# Mutating a nanobody against precorrin-2 dehydrogenase

The target is precorrin-2 dehydrogenase from Pseudomonadota: MDHLPIFCQLRDRDCLIVGGGDVAERKARLLLEAGARLTVNALTFIPQFTVWANEGMLTLVEGPFDETLLDSCWLAIAGRSQPLTTIPSGDRSH

The starting nanobody, numbered sequentially along its chain: QVQLQESGGGLVQAGGSLRLSCAASAADSRVLTMGWYRQAPGKERAAAAAAGERGRTSAADSVKGRFTISRDNAKNTVYLQMNSLKPEDTAVYYCAAFFARPPGTFYWGQGTQVTVSS

Folding the sequences together gives this model.
């Protein structure tokens, strides 16, 4: 079995997401629905994050990831859409 | 209202030491990361060292092994021990702190001058 299911109480738990894109947004939405105290760290953020921050729903940390942020969370989640082991940097835009 | 009070700057000869301190006053919110940025003449402000709530630290490559950061959470105070100082360490050193609430800003100190003479 490649997965271990767990049940976590996230209400009022400090959680960190690293990433400010669409994948991070989906994860952030789930954590907010669970009642987590959420911090999101990224170099840039898609607009929904600014909306949430202005409403007081979460905290944004703009900048490169700094490991000292791990001291401030019980759970940290990567907000990337691809496996961490290899990620092509190729340009696919038109 | 949040204020950051720095102290400990000054003039020192190369190879010398200084210790900076910064106390964060009167916040109703947790302080997540505290640290030090520095701005040398003609350069952009850059991170020097930071400390998390449980003792995790980071430092810029240029100061690793020479600067040690520590933090006293009961006093909301961060310290920067600077050893083996070099003329290129000459800068204004700014305390910075990130508070959990309200959302999303670093607070900056007024800065303290560190001058390292050769």
């Amino acid at each position: 079995m490649d997965h271990l299911p767990i049940f976590c109480q996230l209400r009022d738990r400090d959680c960190l997401i690293v990433g400010g894109g669409d994948v991070a947004e989906r994860k952030a939405r789930l954590l907010l629905e669970a009642g987590a105290r959420l911090t999101v760290n990224a170099l840039t953020f898609i607009p929904q994050f600014t909306v949430w921050a202005n409403e007081g729903m979460l905290t944004l940390v703009e900048g490169p990831f700094d490991e000292t942020l791990l001291d401030s969370c019980w759970l940290a989640i990567a907000g990337r859409s691809q496996p961490l082991t290899t990620i092509p940097s190729g340009d696919r835009s038109h | 209202q949040v204020q950051l009070q720095e102290s400990g700057g000054g003039l020192v000869q190369a190879g010398g030491s200084l210790r900076l301190s910064c106390a964060a006053s009167a916040a109703d919110s947790r302080v997540l990361t505290m640290g030090w940025y520095r701005q040398a003449p003609g350069k952009e402000r850059a991170a020097a060292a930071a400390a998390g709530e449980r003792g995790r630290t980071s430092a810029a490559d240029s100061v690793k092994g020479r600067f040690t950061i520590s933090r006293d959470n009961a006093k909301n105070t961060v310290y920067l021990q600077m050893n083996s100082l070099k003329p290129e360490d000459t800068a204004v050193y700014y305390c910075a702190a990130f508070f959990a609430r309200p959302p999303g800003t670093f607070y900056w100190g007024q800065g303290t001058q560190v001058t390292v003479s050769s």

All the structures and binding effects described here come from computation, and none has been measured.

## Round 1: L32I/E53T

L32I in CDR1 and E53T in CDR2 give a poorer predicted binder than the starting design. One mutation moves a hydrophobic branch closer to the backbone, and the other removes a negative charge. Neither design can be placed reliably on the target, so contacts cannot explain the difference. The start remains the current lead.

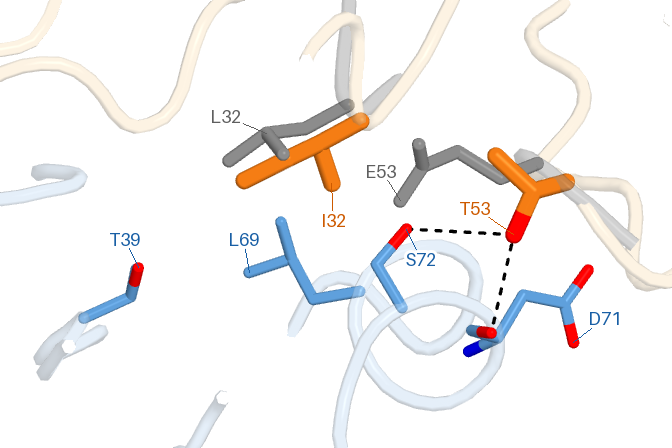
L32I/E53T, with old side chains in gray, new ones in orange, and target Thr39, Leu69, Asp71 and Ser72 in blue. Dashes in these pictures mark polar contacts in a single prediction; the description keeps to bonds found in a majority of the models.

## Round 2: S58Y/P103Y

S58Y/P103Y leaves predicted binding essentially unchanged. Tyrosines in CDR2 and CDR3 offer more aromatic surface, but the nanobody still finds no convincing orientation, and neither is kept.

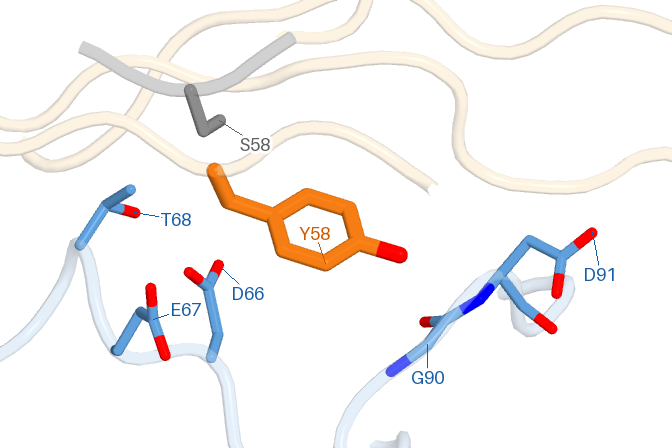
S58Y with target Asp66, Glu67 and Thr68.

## Round 3: L32Q/E53D

L32Q/E53D is inferior by the score. Binder position 32 becomes polar, while 53 keeps its charge on a shorter side chain. With the binding mode still uncertain, the loss has no structural explanation.

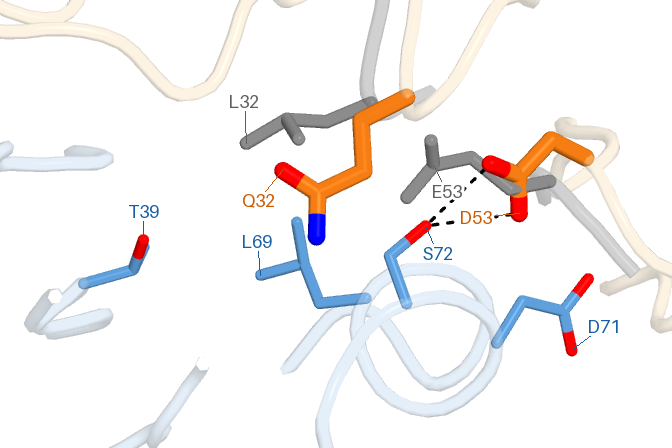
L32Q/E53D with target Thr39, Leu69, Asp71 and Ser72.

## Round 4: L32S/A51T/G55A/S58N

Together, L32S/A51T/G55A/S58N are predicted to diminish binding. CDR1 loses a hydrophobic side chain, and CDR2 gains bulk while giving up a flexible glycine. No dependable complex emerges, and the four effects cannot be separated.

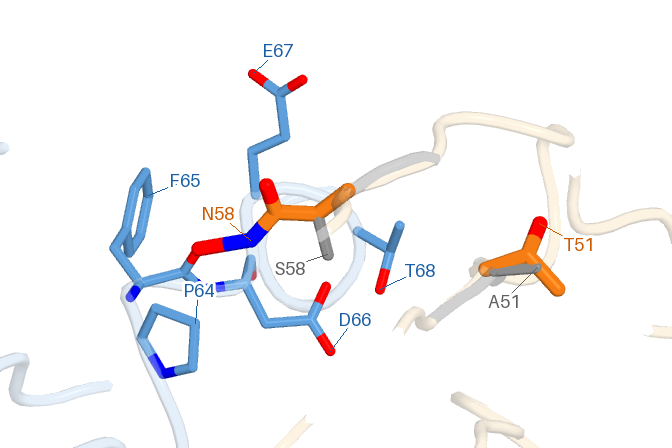
A51T and S58N with target Pro64 through Thr68, the old binder superimposed on the new pose.

## Round 5: L32S/G52L

L32S/G52L makes a poorer predicted binder. CDR1 loses its leucine and CDR2 acquires one in place of glycine, which may restrict that loop. The placement remains too doubtful to interpret, and the start is still the current lead.

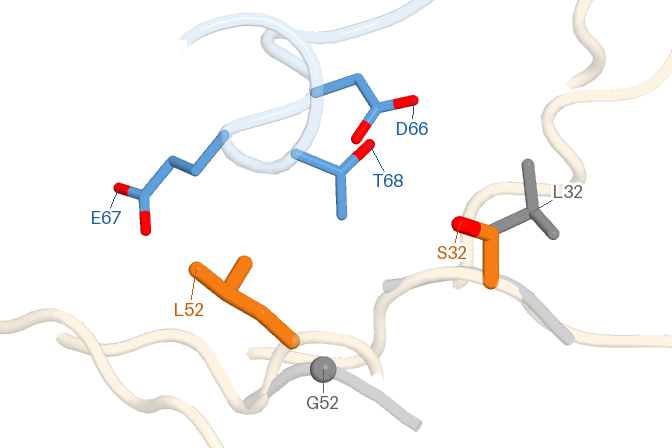
L32S/G52L with target Asp66, Glu67 and Thr68, the old binder overlaid on the new pose.

## Round 6: A50T/G104N

A50T/G104N is predicted to stabilize the complex and becomes the current lead. There is now a credible pose to examine. In CDR2, Thr50 rests against and hydrogen-bonds to target Asp66, a loop residue just ahead of the helix running from Glu67 to Ser72. Alanine had no hydroxyl to offer that carboxylate.

Asn104 in CDR3 makes no persistent target contact at this stage. Thr50 is therefore the more visible explanation, though this paired change does not isolate it.

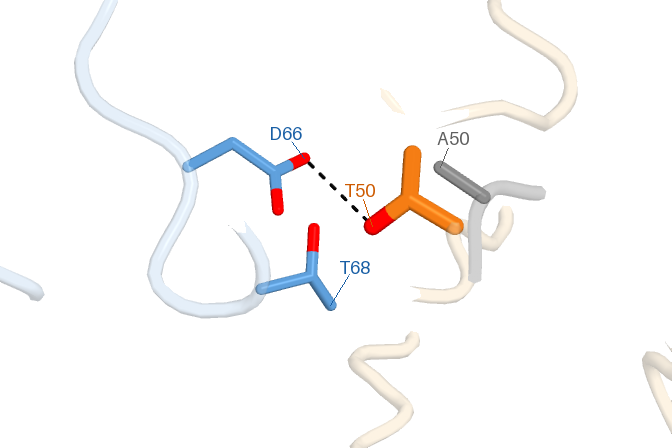
A50T with target Asp66 and Thr68.

## Round 7: T50N/R54A

By the score, T50N/R54A is about level with the current lead, and it is not adopted. Binder Asn50 preserves threonine's hydrogen bond and packing with target Asp66, and binder Ser58 gains a bond to the same residue.

Trimming Arg54 in CDR2 removes a hydrogen bond to the backbone of target Asp71, but Ala54 still lies against that aspartate and bonds to it through its own main chain. Either the arginine side chain contributes little, or the gain at Asp66 offsets its loss.

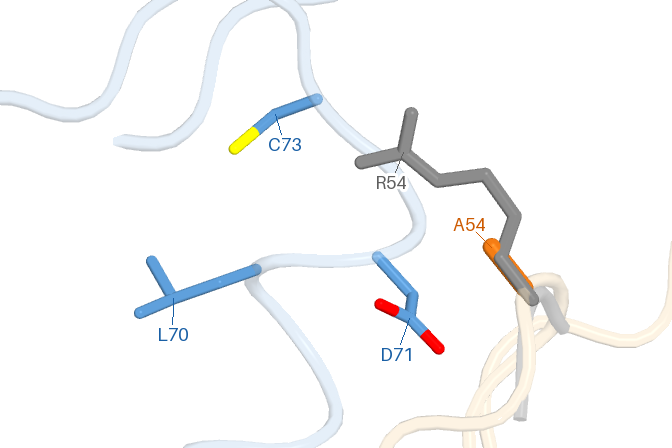
R54A with target Leu70, Asp71 and Cys73.

## Round 8: E53Y/F98Q

E53Y/F98Q is predicted to destabilize the complex severely. In the current lead, binder Glu53 hydrogen-bonds to target Ser72 and, through its backbone, to Asp71, while Phe98 in CDR3 leans on Val61 in a target strand. The variant no longer has a well-defined pose. A bulky tyrosine may fit poorly against the helix, and glutamine is a less natural partner for valine, so either mutation could be responsible.

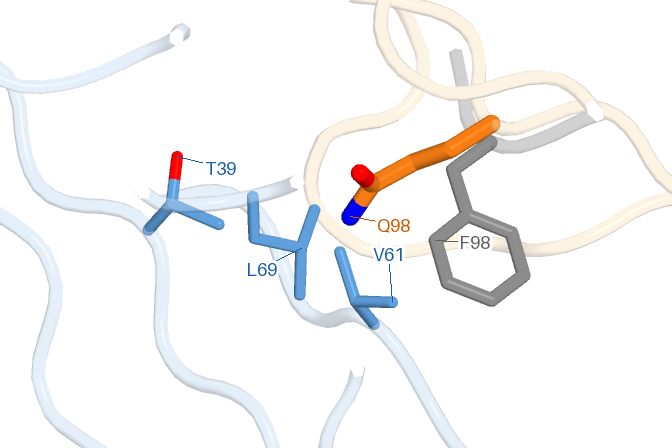
F98Q with target Thr39, Val61 and Leu69, the variant superimposed on the earlier pose.

## Round 9: T50N/R54A/F98L/A100N

T50N/R54A/F98L/A100N is a far better predicted binder, and all four mutations carry forward. In CDR3, Ala100 only grazed target Thr59, whereas Asn100 hydrogen-bonds to the strand residues Asp14 and Arg37. An amide suits this pair because it can donate to the acid and accept from the arginine. Binder Leu98 gives up the phenylalanine's contact with target Val61 and just brushes Thr59 and Leu69.

The pose also shifts. Binder Asn50 keeps the bond to target Asp66 but now sits against Thr68, and binder Ala54 still holds Asp71. Binder Thr33 and Arg56 gain packing against target Leu69 and Asp71, respectively, while binder Ser58 trades contact with Glu67 for a bond to Asp66.

Since T50N/R54A alone was neutral, the gain appears to need the CDR3 changes. Whether it comes from the new amide, the smaller residue at 98 or both is unresolved.

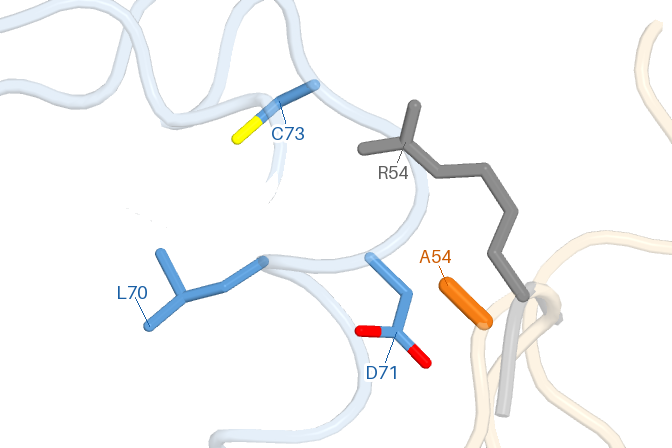
R54A alongside target Leu70, Asp71 and Cys73.

## Round 10: S58R/N100D

S58R/N100D is predicted to diminish binding sharply. The current lead uses Ser58 to bond to target Asp66 and Asn100 to bridge target Asp14 and Arg37, but the variant cannot be positioned with confidence. Arginine may be too long for the serine's place despite its complementary charge, and Asp100 would bring an acid toward Asp14 while losing the amide donor.

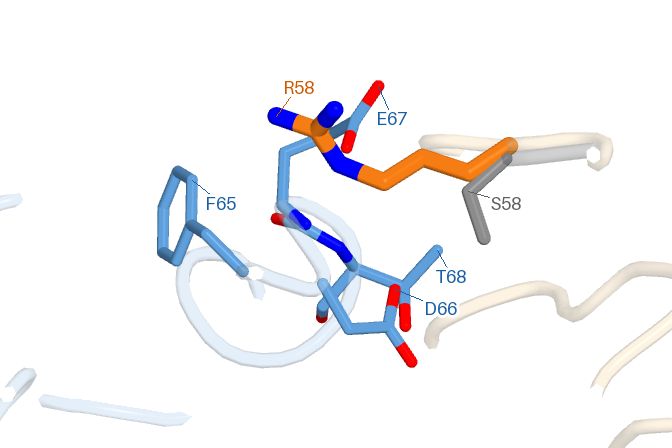
S58R with target Phe65 through Thr68, the variant overlaid on the earlier pose.

## Round 11: T33V/A54S

T33V/A54S is far inferior by the score. In CDR1, Thr33 hydrogen-bonds to target Thr68 and nestles against Leu69. Valine has nearly the same shape but no hydroxyl, and it merely packs against Thr68. Binder Ser54 retains the backbone bond to target Asp71 but loses alanine's packing.

Elsewhere, binder Arg101 gains a backbone bond to target Arg37, while framework Glu44 approaches the like-charged target Glu62. The weakened contacts along the helix are a plausible cause of the drop, though neither mutation is tested alone.

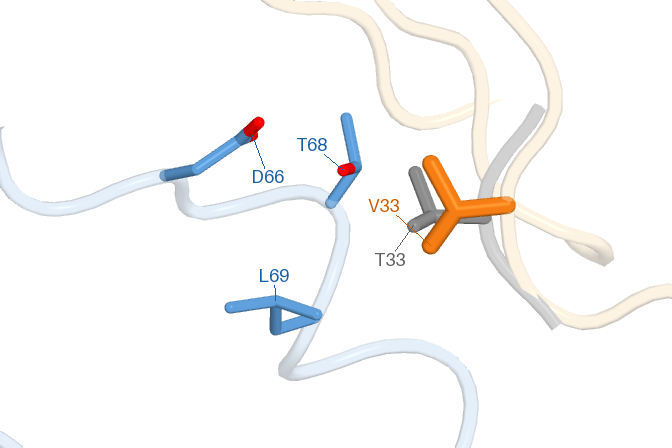
T33V with target Asp66, Thr68 and Leu69.

## Round 12: E53N/R101Q

With E53N/R101Q, the nanobody is a poorer predicted binder. Its Asn53 keeps the main-chain bond to target Asp71 but loses the one to Ser72, perhaps because it is shorter than glutamate. CDR3 position 101 only skims target Arg37 with either side chain.

Binder Asn50 gains packing with target Asp66, but binder Arg56, Asn100 and Asn104 lose contacts with target Glu67, Asp14 and Thr39, respectively. The cost may thus be spread across the interface.

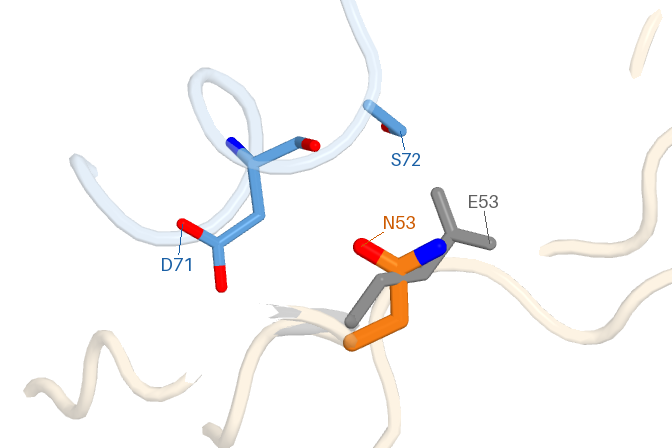
E53N with target Asp71 and Ser72.

## Round 13: S58T/N104G

S58T/N104G is predicted to destabilize the complex. Binder Thr58 maintains the bond to target Asp66 and adds packing, so suspicion falls on position 104. In the current lead, Asn104 is well engaged: it hydrogen-bonds to target Asp14 and Thr39, lies against Arg37 and makes a backbone bond to Thr59. Glycine leaves only glancing contact with Thr59 and Leu60.

The nanobody shifts, bringing its Leu98 onto target Val61, but its Thr33 and Asn50 lose packing on the helix and its Asn100 lets go of Asp14.

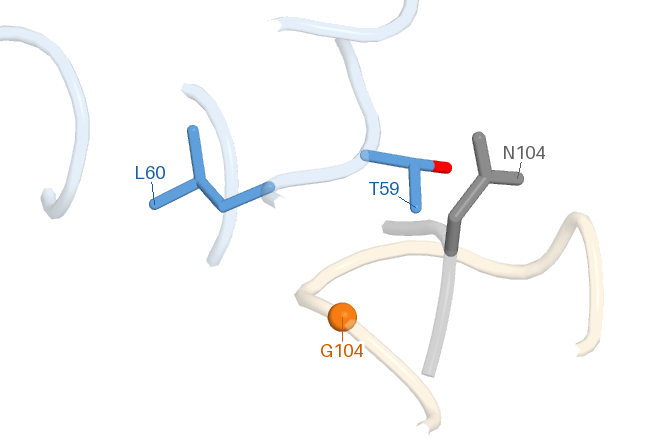
N104G with target Thr59 and Leu60, the old binder superimposed on the new pose.

## Round 14: E53Y/A54N

E53Y/A54N yields a much poorer predicted binder. Both original CDR2 residues bond to target Asp71 through their backbones, and Glu53 also reaches Ser72. With larger side chains here, no reliable pose remains. Both variants containing Tyr53 have lost their pose, which suggests the ring is poorly tolerated, although each carries a second mutation.

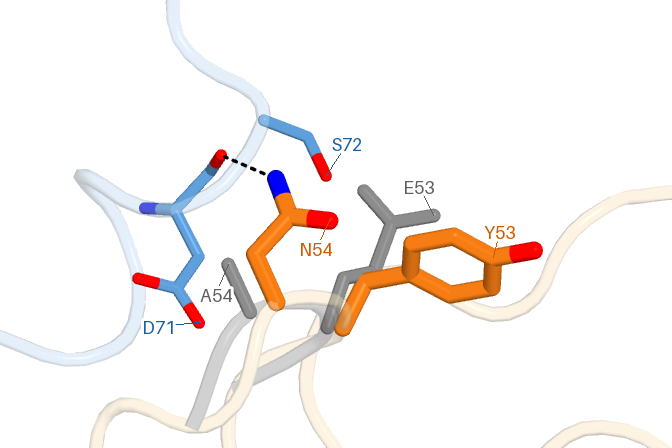
E53Y/A54N with target Asp71 and Ser72.

## Round 15: L32R/T57Y

L32R/T57Y is markedly inferior by the score. Binder Leu32 rests on target Ser72, whereas Arg32 reaches to the strands, forming a salt bridge with Asp14 and a hydrogen bond to Thr39. In CDR2, Tyr57 hardly meets target Glu67 and Thr68, much like the threonine it replaces.

Although binder Glu53 gains packing with Ser72, binder Asn100 loses its bond to Asp14 and Pro103 comes away from target Gly56 and Leu58. The arginine may be intruding on a site that CDR3 already occupies, at a cost the salt bridge cannot repay.

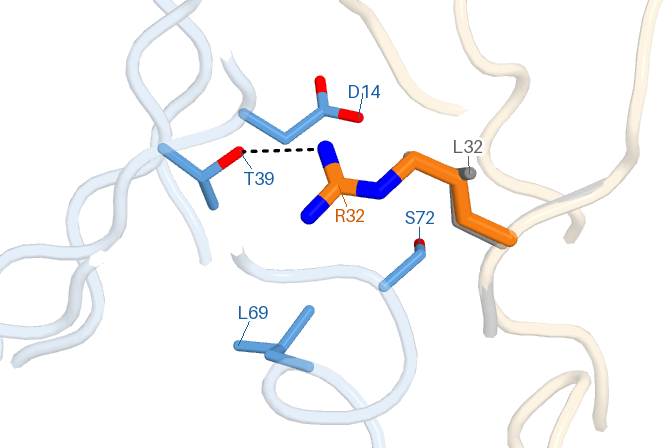
L32R with target Asp14, Thr39, Leu69 and Ser72.

## Round 16: T57F/P102L

T57F/P102L is predicted to boost binding and becomes the current lead. In CDR3, Leu102 packs against target Arg37, which proline scarcely reached, plausibly using the arginine's aliphatic stretch. Binder Phe57 stays in marginal contact with target Glu67 and Thr68, so the contacts point to the leucine without proving it responsible.

Binder Asn100 loses its bond to target Asp14 here too. That bond is apparently dispensable, and its loss alone is unlikely to explain the earlier declines.

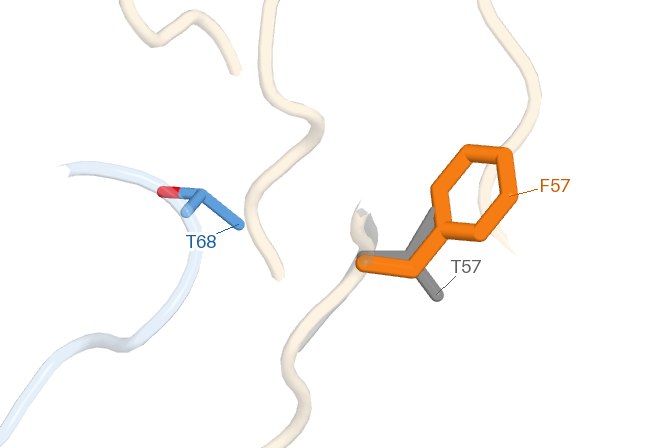
T57F with target Thr68.

## The resulting design

The best design comes from round 16 and carries A50N/R54A/T57F/F98L/A100N/P102L/G104N. It is a far better predicted binder than the start, with moderate confidence in the modelled interface.

Its sequence is: QVQLQESGGGLVQAGGSLRLSCAASAADSRVLTMGWYRQAPGKERAAAANAGEAGRFSAADSVKGRFTISRDNAKNTVYLQMNSLKPEDTAVYYCAALFNRLPNTFYWGQGTQVTVSS

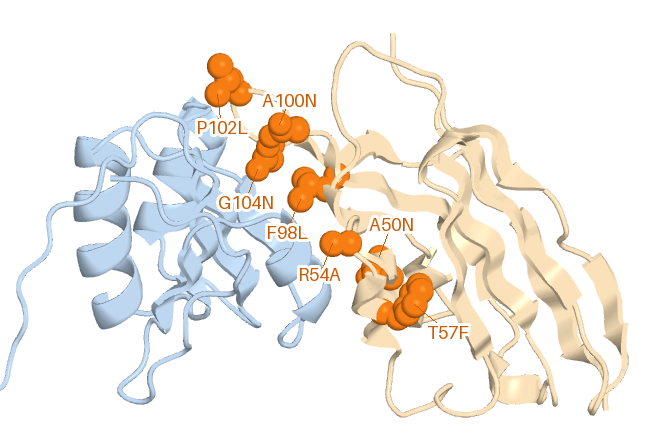
The whole final complex, with the target in pale blue, the binder in pale orange and side chains that differ from the start as orange spheres.

## What this target wants from a binder

Along the target's acidic stretch from Asp66 to Ser72, the predictions favor compact hydrogen-bonding residues: binder Asn50 and Ser58 for Asp66, and Thr33 for Thr68. Target Asp71 is held by the backbone of binder residues 53 to 56, with Arg56 adding a salt bridge and packing along the helix. Alanine suffices at 54, while binder Glu53 and Leu32 meet target Ser72.

On the target's strands, the predictions favor neutral amides flanked by nonpolar side chains. Binder Asn100 bonds to Arg37, and Asn104 to Asp14, Thr39 and Thr59. Around them, binder Leu102 covers Arg37, Pro103 meets the loop residues Gly56 and Leu58, and Phe106 lies on Val61.

The predictions disfavor variants that replace binder Leu32 or Glu53, remove the polar groups at 33 or 104, or introduce charge at 58 and 100. Each of those changes came with another mutation, so these warnings apply most firmly to the combinations tried. Framework Glu44 also remains close to target Glu62, a possible repulsion that no round tests.